# Side-chain swaps in a minibinder for a collagen triple helix repeat protein

## The starting design

The starting design was a minibinder of 68 residues, modelled against a collagen triple helix repeat protein from Eubacteriales, or possibly one domain of it. All structures and binding outcomes described here came from computer prediction, and none was measured.

Target sequence: MTGSTGPTGPTGDTGPTGPTGPTGPTGPTGPAVALLGIQAQLLGDGVGTVADGDNVIFDTLTTDVSPNITYSAVTGEFTITAPGNYYVTWWVATDGAEAATTISFAVELNGGGGVLGSSPIVTGQLNGSVLVTVGAVPATIALTNVTGATVGLAATPVQANIVITEVSL

Starting binder sequence: SKPTFTLYLEEKDGVKVYVGEIVFDDPTRTVQRLEYDPAYFEKKKEKIINRYEGMGYEIIIKDIESLQ

Predicted complex (target, then binder):
């Protein structure tokens, strides 16, 4: 009985190159950017003034998304506890100024050296904005009448508004 | 959680003041505490309360009766 298996056939050709491997994992998501800040308003009930050198005293916090900012309705001061850059925008509804032809308010850092917004229109809405660099903390930001005269507040439902946004910490 | 505006009287150095405590809808936020002169607040309290209520805040009033 002589049935031998035939010789093994030649090794087949090398198969085609396998498919390209899967795409690598997506890179990490970039850090989330949080817009942090605070908004305050002064609600109107007829009359009021801001004496020269006095802060606007906001009485209502409408938005607070920052752990780095607290506010005093006694002093009108926003206390900043983190160094960085802060974008401040504001307006005041005014109803005249005592013997002045121009009104001016400043965003003051630590009670001085403020950046002014001015208007030759003493009854209306005065606004301004500033980028404030905060180095040493705690620091204060306030909206201060720097007109050189008492400024009247308009009898509007909201008399003043301020927003402080943390744009770089 | 629902934000709250809590109003109460506090005595500070023998003087009564109104206090508004603001708890925001984000529990990681610092509770903000606003002190008001009583005469000022009596003129404005309805507007301030209505503003917080209109923003969806729960209004909590404590010990306000002690002002009578």

The binder met the target with its first helix, its third strand and the loop before that strand. Binder residues Tyr36, Tyr40, Lys44 and Ile48 gathered around target Asp59, while Ile22, Gln32, Leu34 and Tyr52 surrounded target Leu61. The loop lay beside target Asp64 and Val65.

Each variant was compared with the parent, meaning the best design up to that point.

## Phenylalanine in place of Tyr36

The variant with phenylalanine in place of Tyr36 was set against the parent, and its predicted binding was worse. Tyr36, on the third strand, had rested against target Asp59 and hydrogen-bonded to its backbone. The variant could not be placed reliably on the target. Phenylalanine keeps the ring but lacks the hydroxyl, so that group probably mattered.

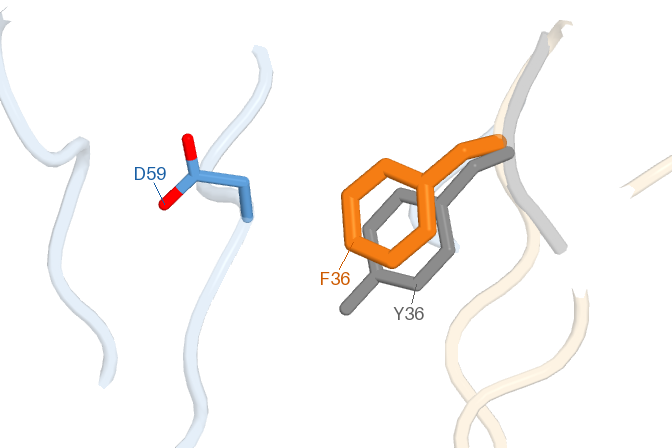
Phenylalanine in place of Tyr36 near target Asp59, overlaid on the parent's pose, with the old side chain gray, the new one orange and target residues blue. Here and below, any dashes link polar atoms that lie close in one sampled model; the discussion ignores those that don't recur across predictions.

## Arginine in place of Lys44

Arginine in place of Lys44 made the binder a worse partner in the prediction. From the helix, Lys44 had formed a salt bridge with target Asp59, hydrogen-bonded to the backbone of Leu43 and leaned on Asp45. No dependable pose emerged with arginine. The charge was preserved, which suggested that its broad, flat tip fitted less well than lysine's compact amino group.

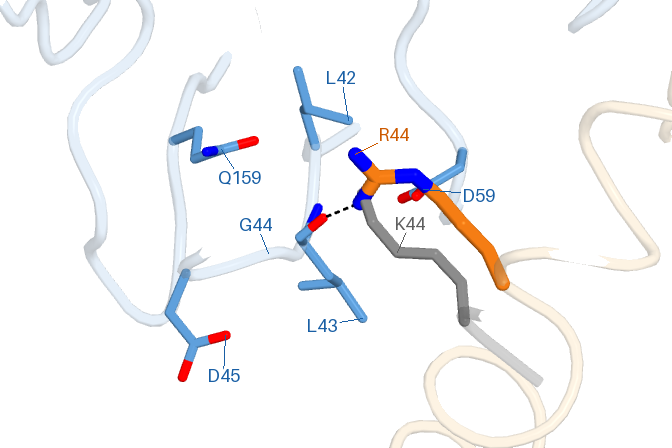
Arginine in place of Lys44, with target Leu43, Gly44, Asp45 and Asp59.

## Arginine in place of Tyr36

With arginine in place of Tyr36, the variant was expected to bind less tightly than the parent, and its position on the target was uncertain. Arginine can donate hydrogen bonds and might have paired with target Asp59, but its flexible chain apparently could not substitute for a rigid ring presenting a hydroxyl to the backbone.

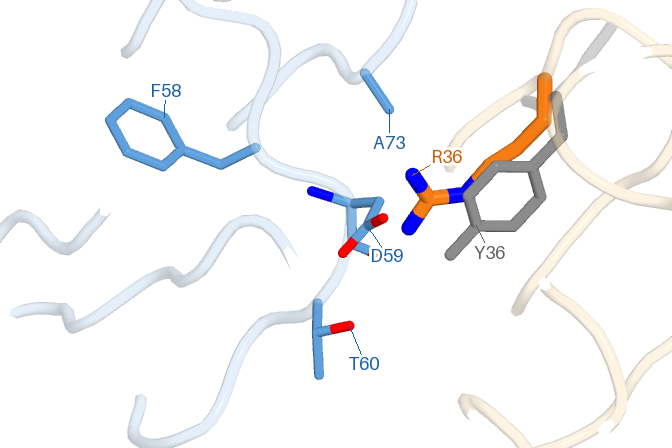
Arginine in place of Tyr36, overlaid on the parent's pose, with target Phe58, Asp59, Thr60 and Ala73.

## Asparagine in place of Thr30

The predicted affinity conferred by asparagine in place of Thr30 exceeded that of the parent. In the binder's loop, threonine had only grazed target Asp64, Pro67 and Thr70, whereas asparagine settled against Pro67. Its amide reaches farther than threonine's hydroxyl and may have bridged the gap better. This variant became the parent.

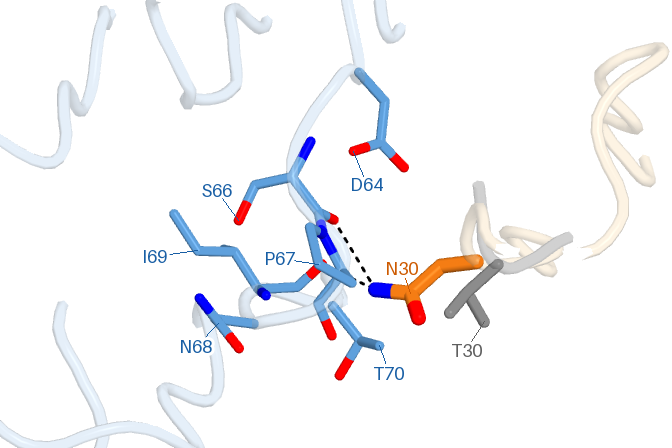
Asparagine in place of Thr30, with target Asp64, Ser66, Pro67 and Thr70.

## Arginine in place of Lys44, with Asn30 present

Computed affinity with arginine in place of Lys44 turned out far lower than that of the new parent. Lysine had still been linking target Leu43, Asp45 and Asp59, and arginine again left the complex poorly defined. The repeat strengthened the inference that this site selected for shape as well as charge.

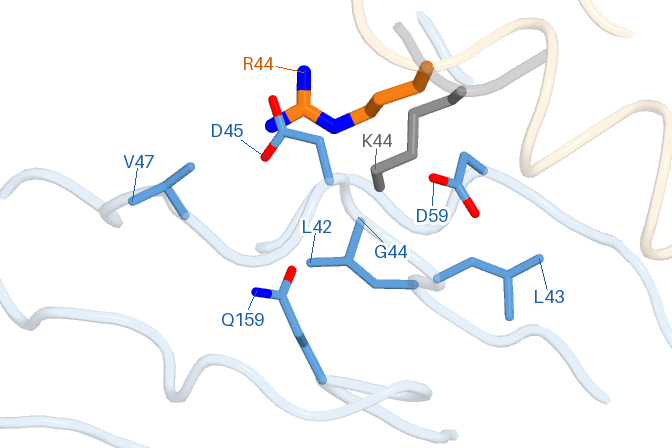
Arginine in place of Lys44 in the Asn30 design, with target Leu43, Asp45, Val47 and Asp59.

## Tyrosine in place of Gln32

When tyrosine in place of Gln32 was assessed against the parent, modelled binding was judged far worse. Gln32, on the third strand, had nestled among target Leu61, Asp64 and Thr70, hydrogen-bonding to Asp64 and the backbone of Ile69. The variant had no trustworthy pose. A bulky ring was probably unable to fit where the slender amide had made those bonds.

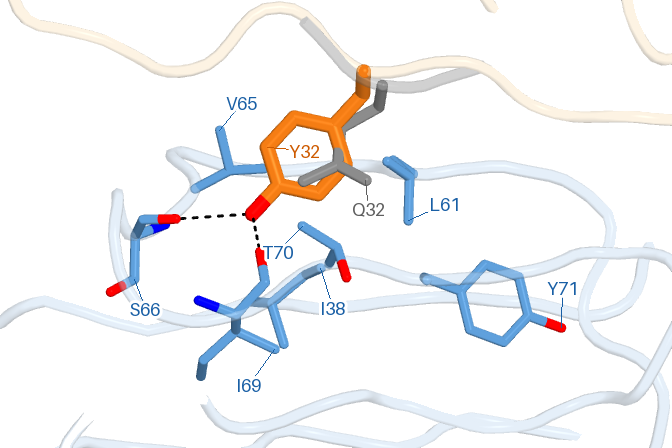
Tyrosine in place of Gln32, with target Leu61, Ile69, Thr70 and Tyr71.

## Glutamate in place of Gln32

Glutamate in place of Gln32 weakened predicted binding and also left the pose unresolved. Glutamate nearly matches glutamine in shape, but ordinarily cannot donate a side-chain hydrogen bond, and it would bring negative charge next to target Asp64. Together, the swaps here suggested a need for both glutamine's size and its neutral amide.

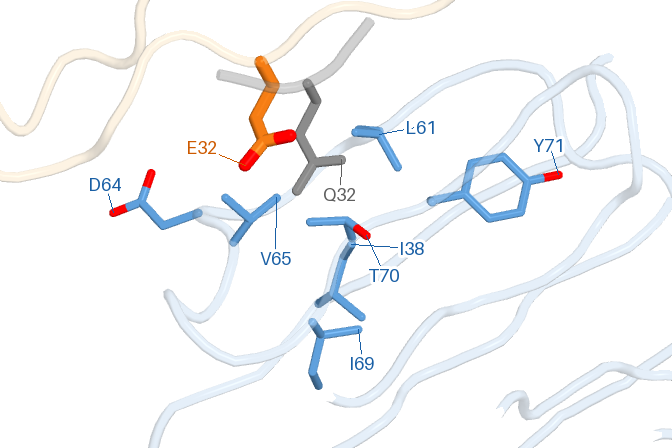
Glutamate in place of Gln32, with target Leu61, Asp64, Ile69 and Thr70.

## Asparagine in place of Tyr36

The variant carrying asparagine in place of Tyr36 was predicted to bind far less tightly than the parent, with no reliable placement. Asparagine can hydrogen-bond, but was probably too short to reach the backbone of target Asp59. Taken with phenylalanine and arginine, it implied that the ring and hydroxyl were needed together.

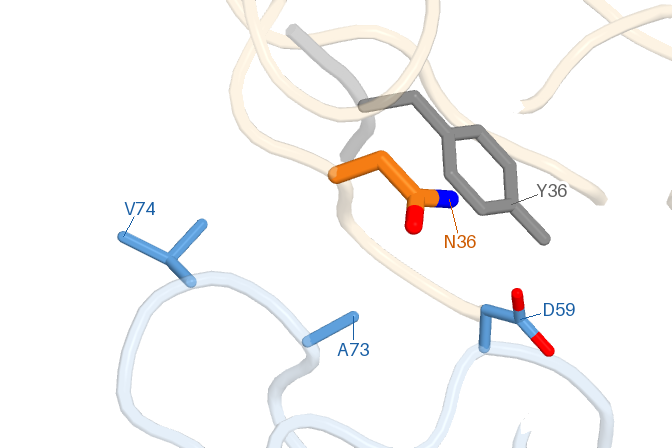
Asparagine in place of Tyr36, with target Asp59, Ala73 and Val74.

## Histidine in place of Tyr57

With histidine in place of Tyr57, modelled affinity surpassed the parent's. Neither side chain at this loop position kept contact with the target. Elsewhere, binder Phe24 gained contact with target Leu61, Thr62 and Thr63, while Ile22 drew away from Leu61 and Lys47 from Gly44. The smaller ring may have let the binder settle differently, an indirect effect at most. The swap was carried forward.

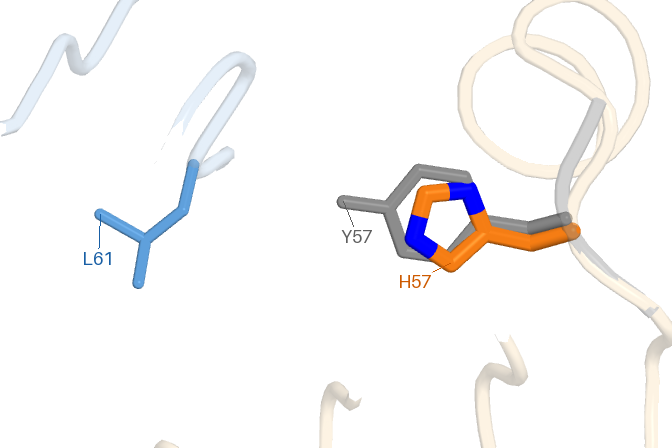
Histidine in place of Tyr57, with target Leu61.

## Asparagine in place of Ile48

Predicted affinity following the swap to asparagine in place of Ile48 was far lower. The helix residue Ile48 had pressed against target Asp59, and the variant found no convincing pose. Although aspartate is charged, a nonpolar neighbor can hold it in position and shield its bonds from water, a role asparagine would probably fill poorly.

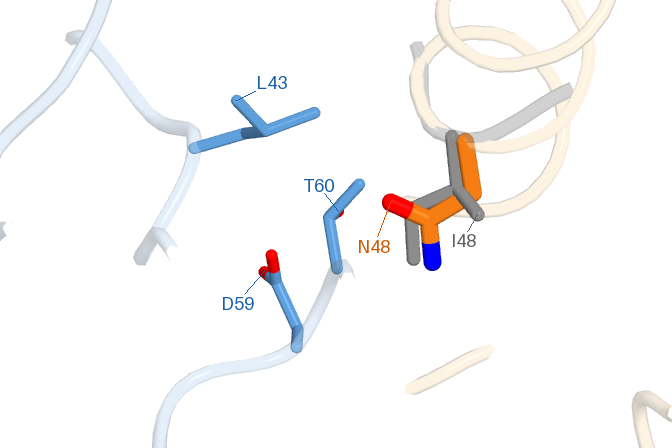
Asparagine in place of Ile48, overlaid on the parent's pose, with target Leu43, Asp59 and Thr60.

## Serine in place of Lys47

The variant with serine in place of Lys47 was compared with the parent, and its computed binding was worse. From the helix, lysine had brushed target Leu43, Gly44 and Asp45, while serine retained only a faint contact with Leu43. Losing reach and positive charge near Asp45 may have been costly, since electrostatic attraction does not require close contact.

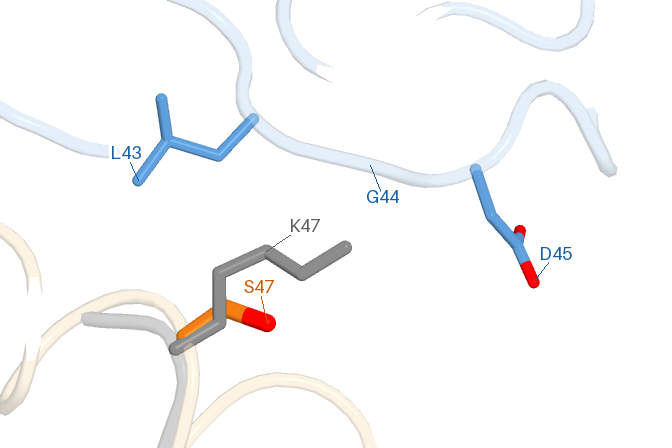
Serine in place of Lys47, with target Leu43, Gly44 and Asp45.

## Histidine in place of Phe24

Histidine in place of Phe24 made for poorer predicted binding. The loop phenylalanine had lain along the target from Leu61 to Asp64. Histidine touched only Asp64, to which it hydrogen-bonded, and binder Ile22 regained contact with Leu61. The new bond apparently did not repay the loss of broad nonpolar coverage.

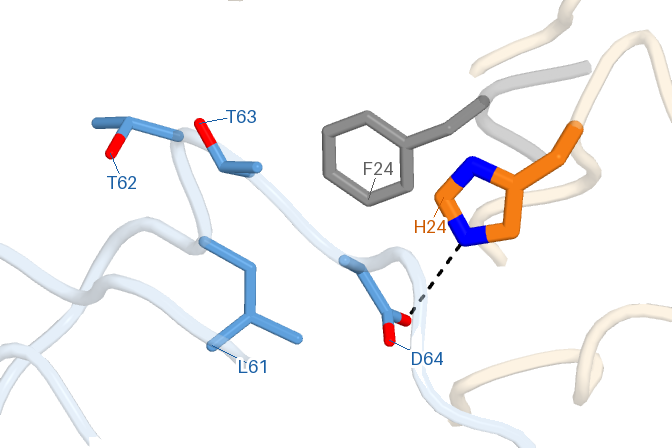
Histidine in place of Phe24, with target Leu61, Thr62, Thr63 and Asp64.

## Glutamate in place of Arg29

With glutamate in place of Arg29, the binder was expected to hold the target more tightly than the parent did. By this stage the loop arginine only skimmed target Val65, and glutamate made no lasting contact. The neighboring binder Asn30, however, now lay against target Asp64 and hydrogen-bonded to it. The benefit may therefore have come from repositioning the loop. This variant became the parent.

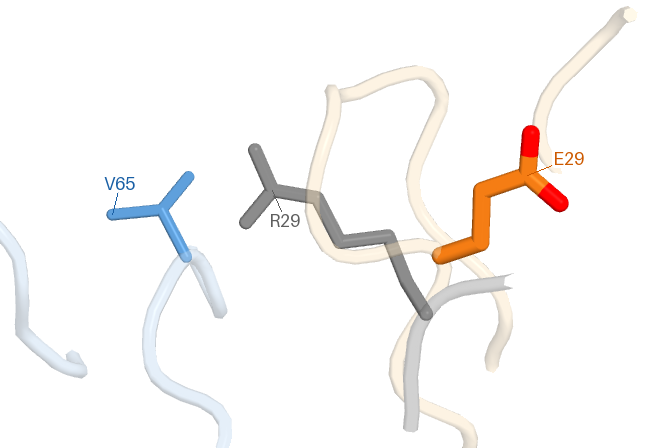
Glutamate in place of Arg29, with target Val65.

## Threonine in place of Asn30

The affinity predicted for threonine in place of Asn30 trailed that of the parent. Asparagine had been hydrogen-bonding to target Asp64 and the backbone of Ser66, whereas the restored threonine made only glancing contact with those residues and Pro67. The reversal supported the earlier inference that the amide's reach suited this spot.

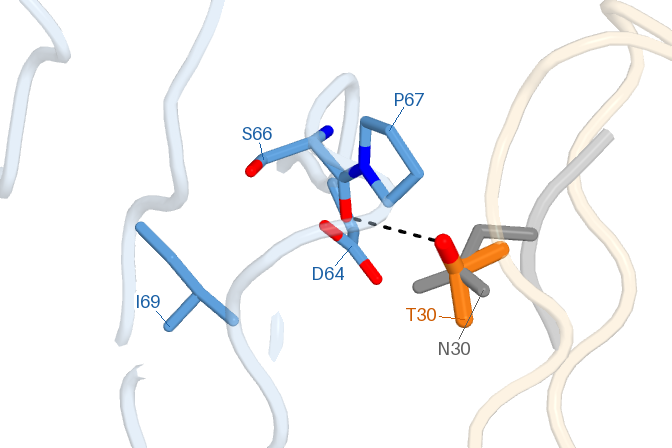
Threonine in place of Asn30, with target Asp64, Ser66 and Pro67.

## Methionine in place of Glu35

Modelled affinity with methionine in place of Glu35 came out far lower. Both side chains, projecting from the third strand, made only marginal contact with target Ala73 and Val74. The contacts did not explain so large a loss.

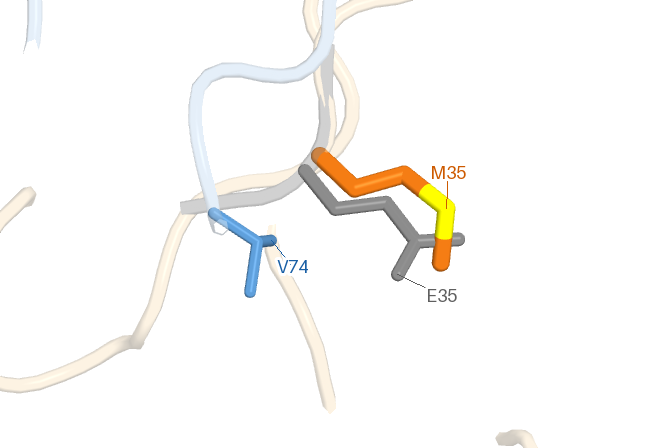
Methionine in place of Glu35, with target Val74.

## Combined swaps at Val17, Ile22, Lys43 and Asp63

This variant carried isoleucine in place of Val17, valine in place of Ile22, arginine in place of Lys43 and asparagine in place of Asp63. Against the parent, its predicted binding was judged better.

On the binder's helix, Lys43 had made no sustained contact, but arginine formed a salt bridge with target Asp45. On the second strand, Val22 gave up isoleucine's faint contact with target Leu61. Binder positions 17, on that strand, and 63, in a loop, stayed clear of the target throughout. Binder Lys47 lost a hydrogen bond to the backbone of target Gly44 but came to rest on Asp45, Arg51 gained contact with Thr60, and Asn30 sat less snugly against Asp64.

The salt bridge was a plausible contributor, but no swap was tested alone, so none could be credited individually. All were kept.

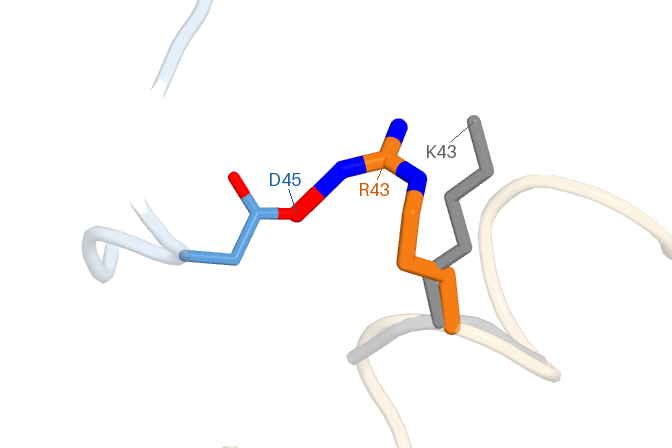
Arginine in place of Lys43, with target Asp45.

## The final design

That last variant was the best overall, with a confidently modelled interface and far better predicted binding than the start. It differed from the starting binder at Ile17, Val22, Glu29, Asn30, Arg43, His57 and Asn63.

Final binder sequence: SKPTFTLYLEEKDGVKIYVGEVVFDDPTENVQRLEYDPAYFERKKEKIINRYEGMGHEIIIKNIESLQ

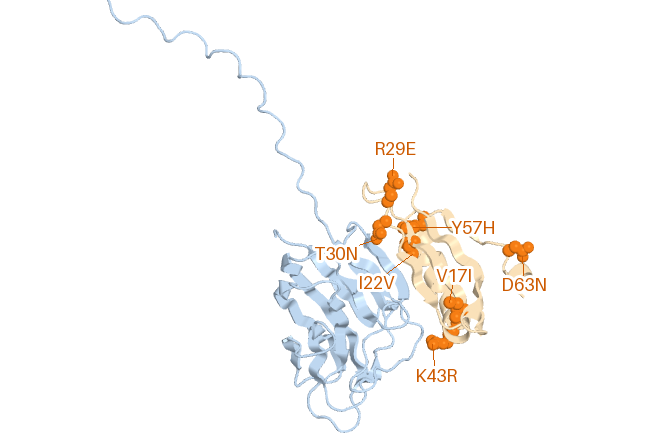
The final complex, with the target pale blue, the binder pale orange and side chains that differ from the start as orange spheres.

## What this target wants from a binder

Around target Asp59, the predictions favored tyrosine at binder position 36 for its ring and hydroxyl, lysine at 44 for its compact charge, and nonpolar isoleucine at 48. Near target Asp45, they favored a long, positive side chain at 47, and accepted arginine at 43 as part of a group of swaps.

Along the target from Leu61 to Tyr71, they favored phenylalanine at binder position 24 and neutral amides at 30 and 32. Binder Leu34, Tyr40, Arg51, Tyr52 and Met55 also carried the interface but were never varied. Glu29, Glu35 and His57 were preferred despite little or no direct contact.

The predictions argued against bulk or negative charge at binder position 32, polar replacements at 24 and 48, short side chains at 36 and 47, threonine at 30 and methionine at 35. They also disfavored the seemingly conservative phenylalanine at 36 and arginine at 44, where the exact hydrogen-bonding group appeared to matter.